User: The target is the mRNA interferase RelE/StbE from Bacillaceae.

Target sequence: MTSNYRVIIEKKAEKFIKKQDVIRKKQIMKVIEQLQVDPYRVGNVKPVKGSDFETYRYRLGDFRLIYRIHNDELLILVLDIGPRGSIYK

Starting minibinder: QPPEKYYSPAAFFVQLLILRDLMEQGKLSKRQRRKFLRLAKKSKTGSEAELQWVADELYHIIMENQ

All structures and outcomes here are computed predictions, with nothing measured in a lab.

In the first round, are the binder edits F13H, D21E and L22R an upgrade?

Reply: No, a large predicted downgrade. In the starting design, binder F13 rests against target E14, D21 forms a salt bridge with target K25, and L22 meets target V22. The variant has no reliable placement, so the loss can't be traced to one contact.

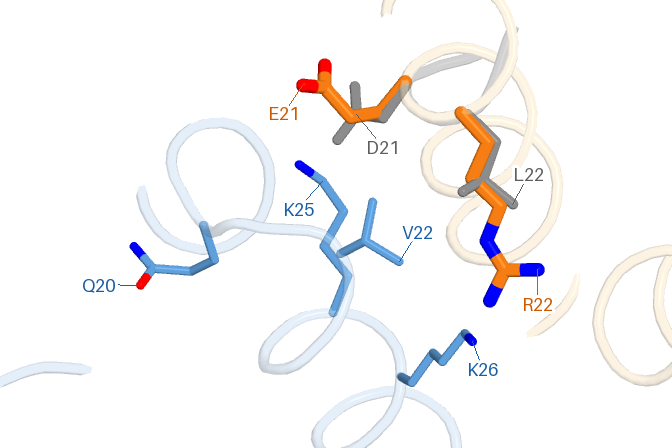
D21E and L22R laid onto the earlier pose near target V22, K25 and K26, with old side chains gray, new ones orange and target residues blue. In every panel, a dashed line is a polar contact in that particular model; the discussion ignores those that don't recur across predictions.

User: How does F13L with L22Y and Y59V fare against the starting design?

Reply: It is predicted to fare far worse, with no dependable pose. Shrinking binder F13 and Y59 may remove packing against target E14 and M29, while tyrosine may crowd target V22.

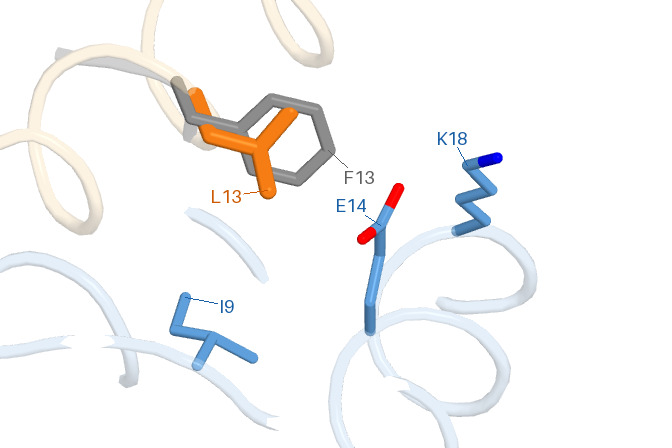
F13L beside target I9, E14 and K18.

User: How would Y6V, S8G and F13I change engagement with the target?

Reply: They weaken predicted engagement. Binder I13 still meets target E14, and V6 and A10 gain backbone hydrogen bonds to target Q36 and V7. Glycine, however, loses serine's hydrogen bond and packing with target Q36, which may outweigh those gains.

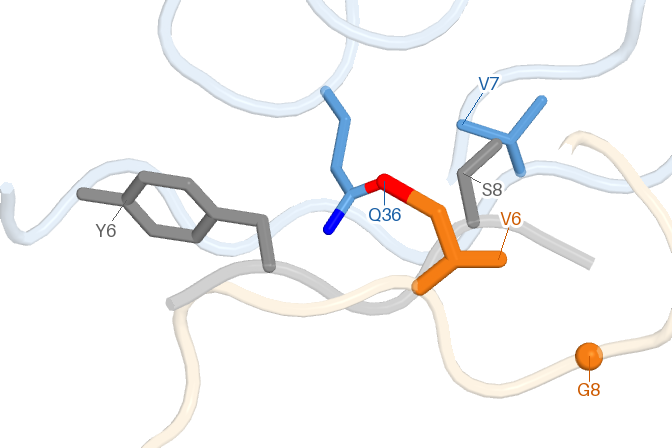
Y6V and S8G near target V7 and Q36, with the old binder laid onto the new pose.

User: What would Y6N, F13H and Y59L do to the interaction?

Reply: They would be expected to weaken it. Binder N6 gains a backbone hydrogen bond to target Q36 and H13 hydrogen-bonds to target E14, but L59 only grazes target M29. The polar gains may not repay the lost aromatic packing.

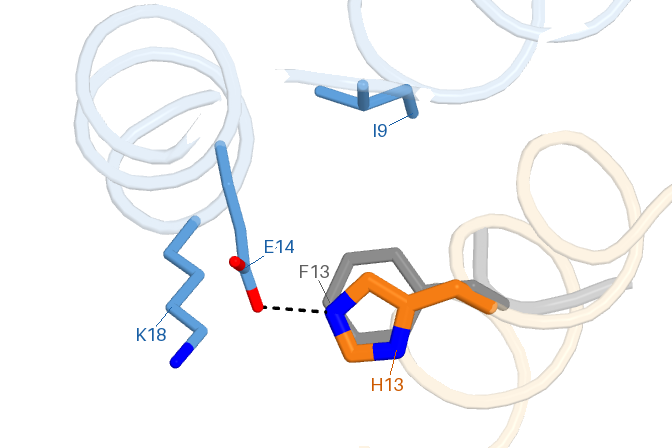
F13H beside target I9, E14 and K18.

User: Are Q15N, L22F and Q25R an upgrade?

Reply: No, a steep downgrade in the prediction, which finds no convincing pose. Shortening binder Q15 could cost its contact with target M29, and the other edits add bulk near target V22.

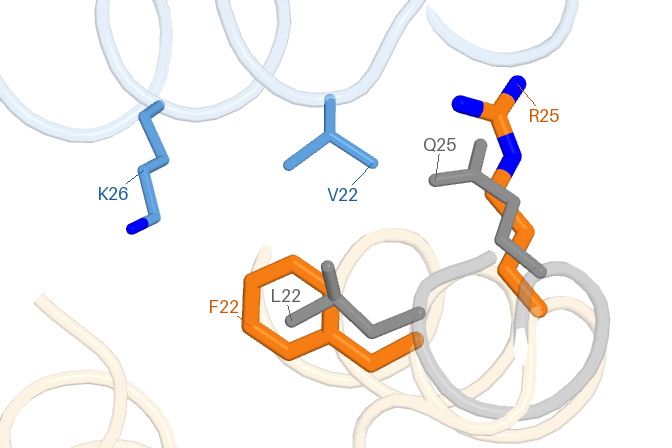
L22F and Q25R near target V22 and K26.

User: How does the variant with S8Y, A10L and F13D compare?

Reply: It fares far worse as modelled, and its position is uncertain. Binder A10 nestles against target V7 and I9, where leucine may not fit. Aspartate could repel target E14, and serine's bond to target Q36 is given up.

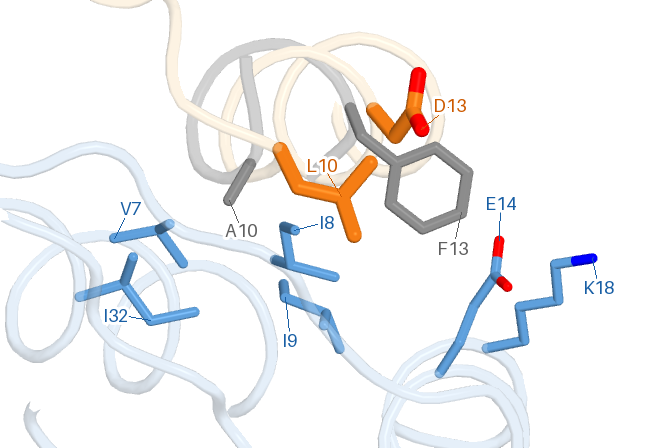
A10L and F13D among target V7, I9, E14 and K18.

User: How would Y6F, L17Y and L22A affect engagement?

Reply: They sharply weaken predicted engagement, leaving no trustworthy pose. Binder L17 lies along target K18 and K25, where a rigid ring may fit poorly, and alanine may be too short to reach target V22.

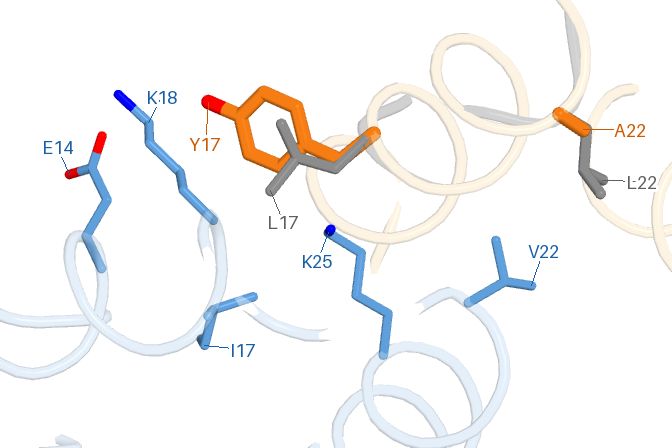
L17Y and L22A laid onto the earlier pose near target K18, V22 and K25.

User: How would V14W, I18T and D21F change the interaction?

Reply: They would greatly weaken it, according to the prediction, and no clear pose emerges. Binder V14 sits among target I17, K25 and M29, probably too tightly for tryptophan. Threonine offers less nonpolar surface to target K25 and K26, and phenylalanine cannot keep the salt bridge.

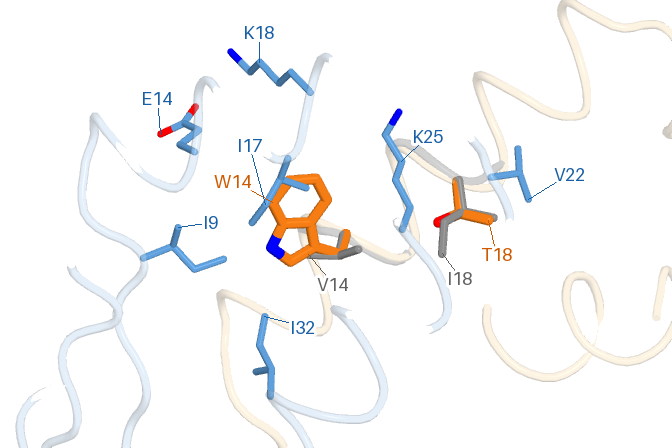
V14W and I18T laid onto the earlier pose near target I17, V22 and K25.

User: Is Y6Q with V14N an upgrade?

Reply: No, a major predicted downgrade, without a settled pose. Binder Y6 only brushes target Q36, so the likelier cause is polar asparagine in valine's largely hydrophobic site, though neither edit is tested alone.

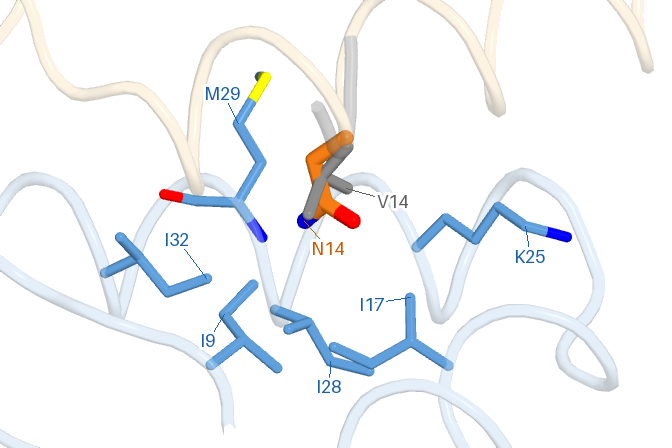
V14N laid onto the earlier pose among target I17, K25, M29 and I32.

User: How does A10G with T45N and E48D fare?

Reply: It is predicted to fare better, and all three edits carry forward. Binder G10 trades alanine's packing for a backbone-to-backbone hydrogen bond with target V7, perhaps because losing the methyl lets the helix approach that strand. Binder S8 also bonds to that backbone, while Y6 and F13 gain packing against target N4 and K18. Binder positions 45 and 48 make no lasting contact, but could contribute indirectly.

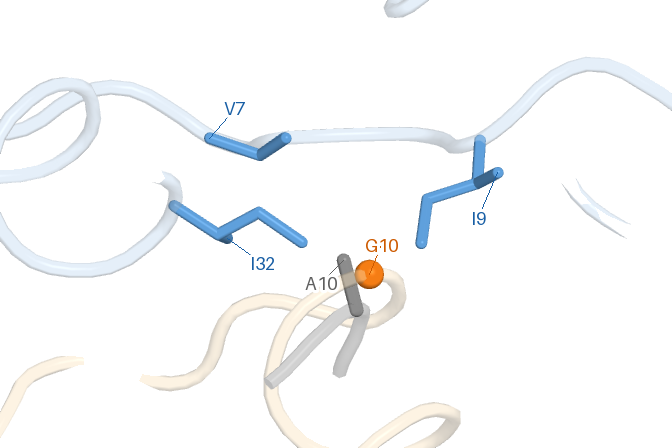
A10G beside target V7, I9 and I32.

User: How would Y6P, K27P and E50Q change this new design's engagement?

Reply: They leave predicted engagement about unchanged and are not kept. Binder P6 only skims target S3 through R6, losing tyrosine's packing with target N4 and backbone bond to target Q36. Binder S8 may compensate by meeting target V7 and hydrogen-bonding to Q36. The other edited positions have no stable target contact.

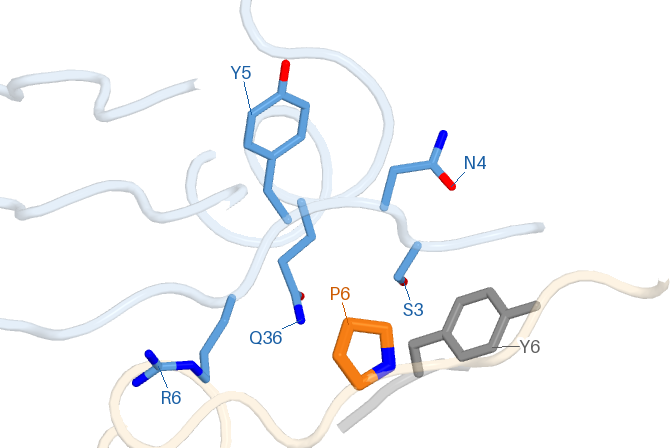
Y6P near target S3, N4, R6 and Q36.

User: What would Y6E, F13Y and Q25Y do to the interaction?

Reply: They would be expected to weaken it greatly, with no reliable pose. Binder Y6 loses the ring beside target N4, and an added hydroxyl on binder F13 may fit poorly by target E14 and K18. Binder Q25 hardly reaches target V22, so its role is unclear.

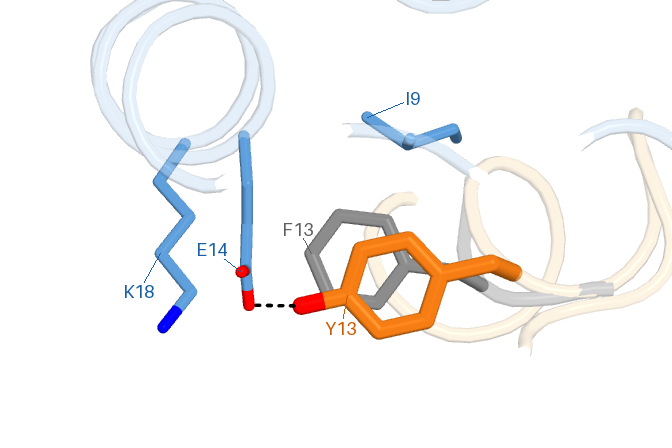
F13Y beside target I9, E14 and K18.

User: Is Y6P with E50Q an upgrade?

Reply: Yes, a predicted upgrade, and both edits are kept. Binder P6 now rests against target S3 and R6, and S8 gains a hydrogen bond to target Q36. Proline may steady this loop, while binder Q50 has no lasting contact. Only K27P separates this from the earlier proline variant, so that edit apparently cancels the benefit, perhaps by straining its own loop.

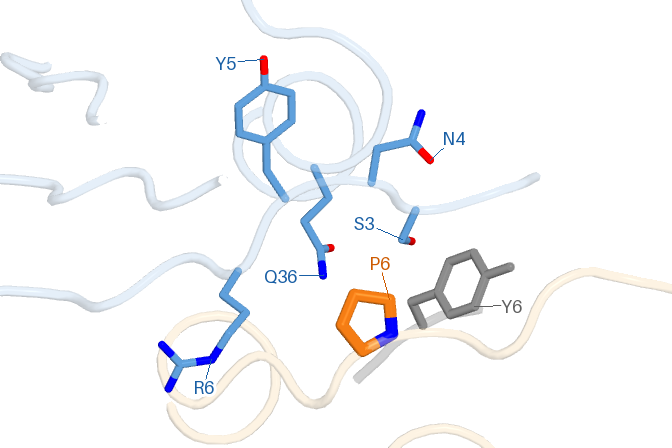
Y6P near target S3, R6 and Q36.

User: How do Y7N, F13N and D21G fare against the best design so far?

Reply: They fare far worse in the prediction, with no clear placement. Binder Y7 only grazes target R6, but the other edits remove the ring against target E14 and K18 and the salt bridge to target K25. Glycine may also loosen the helix.

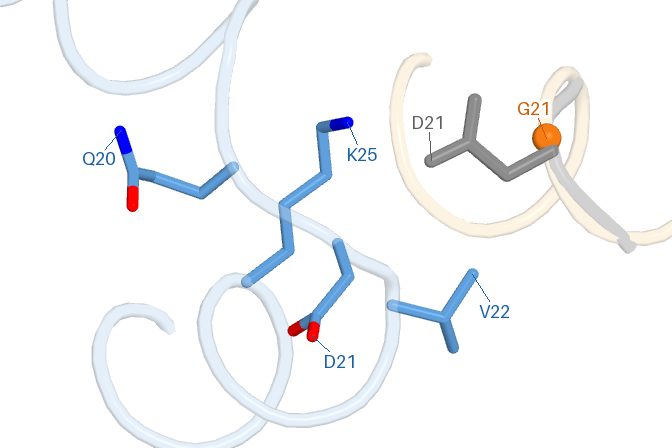
Binder D21G laid onto the earlier pose near target Q20, V22 and K25.

User: How would E4K, K5H and A55Y change engagement?

Reply: They strengthen predicted engagement, and all three carry forward. Binder Y55 reaches from the third helix to hydrogen-bond with target E33, which alanine cannot do. Binder H5 leaves target S3 and just brushes E33, while binder K4 has no steady partner.

Binder P6 gains a backbone bond to target Q36, and V14 and Q15 gain packing with target K25 and M29. Binder S8 loses its bond to target V7, and Y59 its packing with target E33. The new tyrosine is a plausible contributor, but is not isolated.

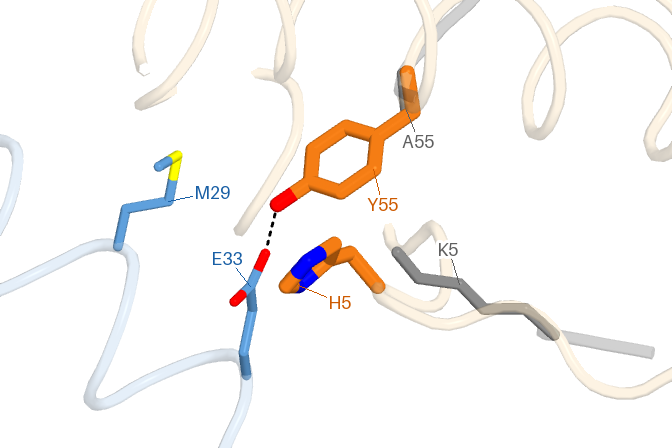
K5H and A55Y near target M29 and E33, with the old binder laid onto the new pose.

User: How would L37E and L58A change the interaction?

Reply: They would weaken it severely, as modelled. Neither position has steady target contact before or after, yet binder S8 and I18 lose packing with target V7 and M29. The leucines may support the binder's fold.

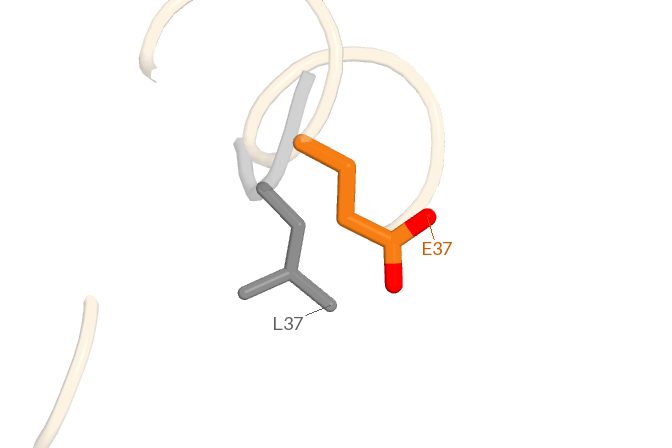
L37E, with no target residue close enough to draw.

User: Are H5K, G10A and Y55A an upgrade?

Reply: No, a large predicted downgrade. Binder A10 touches target V7, I9 and I32 but loses the backbone bond, and A55 loses the bond to target E33, which binder position 5 still only brushes. Binder S8 and P9 also lose packing, suggesting that the methyl displaces the start of the helix.

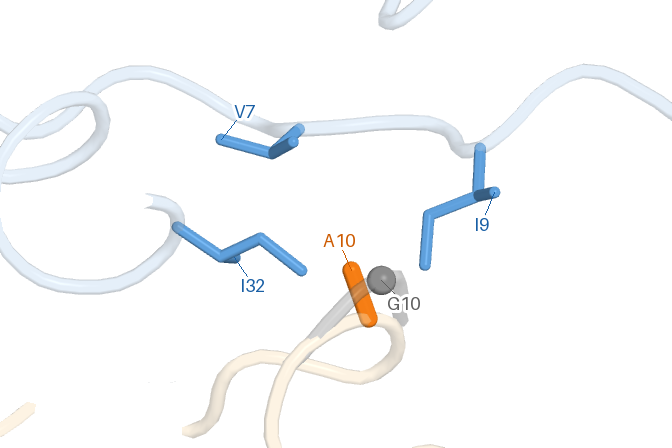
G10A beside target V7, I9 and I32.

User: How does S8V with G10D and Y55E fare?

Reply: It is predicted to fare far worse, with no credible pose. Valine lacks the hydroxyl for bonding to target Q36, aspartate probably crowds target V7, and glutamate may repel target E33.

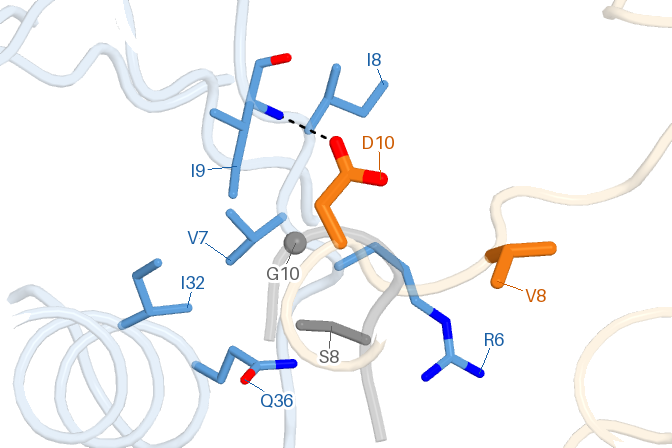
G10D and S8V among target V7, I9, I32 and Q36.

User: How would D21W and I62F change engagement?

Reply: They greatly weaken predicted engagement. Binder F62 gains packing against target K26 and M29. Binder W21 still meets target V22, where binder I18 replaces L22 as a contact, but the salt bridge to target K25 disappears. Added bulk seems a poor substitute for that charge pair.

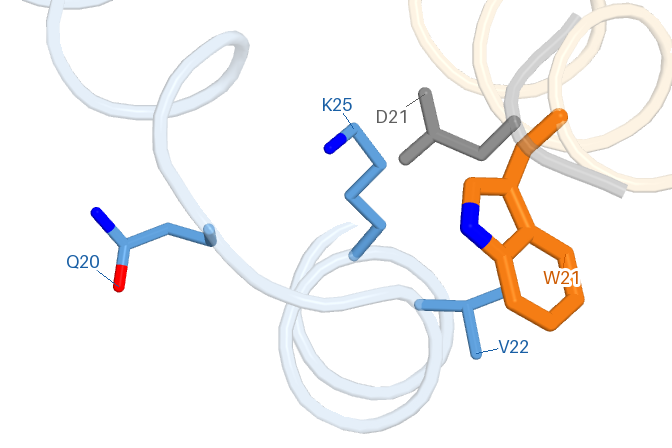
D21W beside target Q20, V22 and K25.

User: Which design is best overall, and what does this target want?

Reply: The best carries E4K, K5H, Y6P, A10G, T45N, E48D, E50Q and A55Y. It is predicted to be far better than the start, with a confidently modelled interface.

Final sequence: QPPKHPYSPGAFFVQLLILRDLMEQGKLSKRQRRKFLRLAKKSKNGSDAQLQWVYDELYHIIMENQ

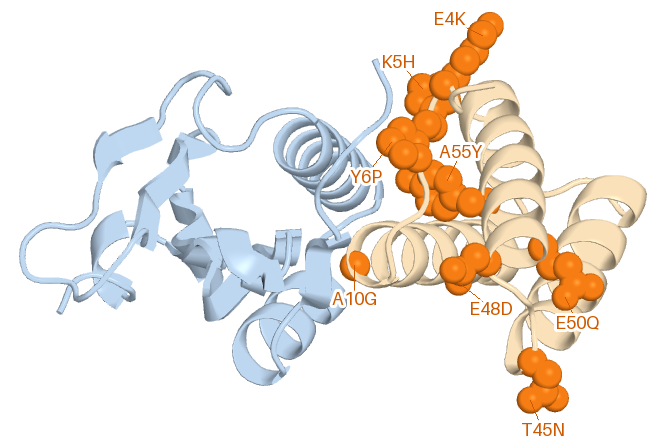
The final complex, with the target pale blue, the binder pale orange and side chains that differ from the start as orange spheres.

The predictions favor an interface carried by the binder's first helix and the loop before it, though grouped edits make each preference an inference. At one end, they favor binder P6 and S8 bonding to target Q36, and tiny G10 against the backbone of target V7. Along the helix, they favor aromatic F13 against target E14 and K18, compact nonpolar V14 by target I17 and M29, aliphatic L17, I18 and L22 along the target's lysines and V22, and acidic D21 paired with target K25. From the third helix, tyrosines 55 and 59 suit target E33 and M29.

They disfavor bulk at binder position 10, large or polar residues at 14, losing the salt bridge at 21, acids facing target E14 or E33, proline at 27, and replacing the leucines that may hold the binder together.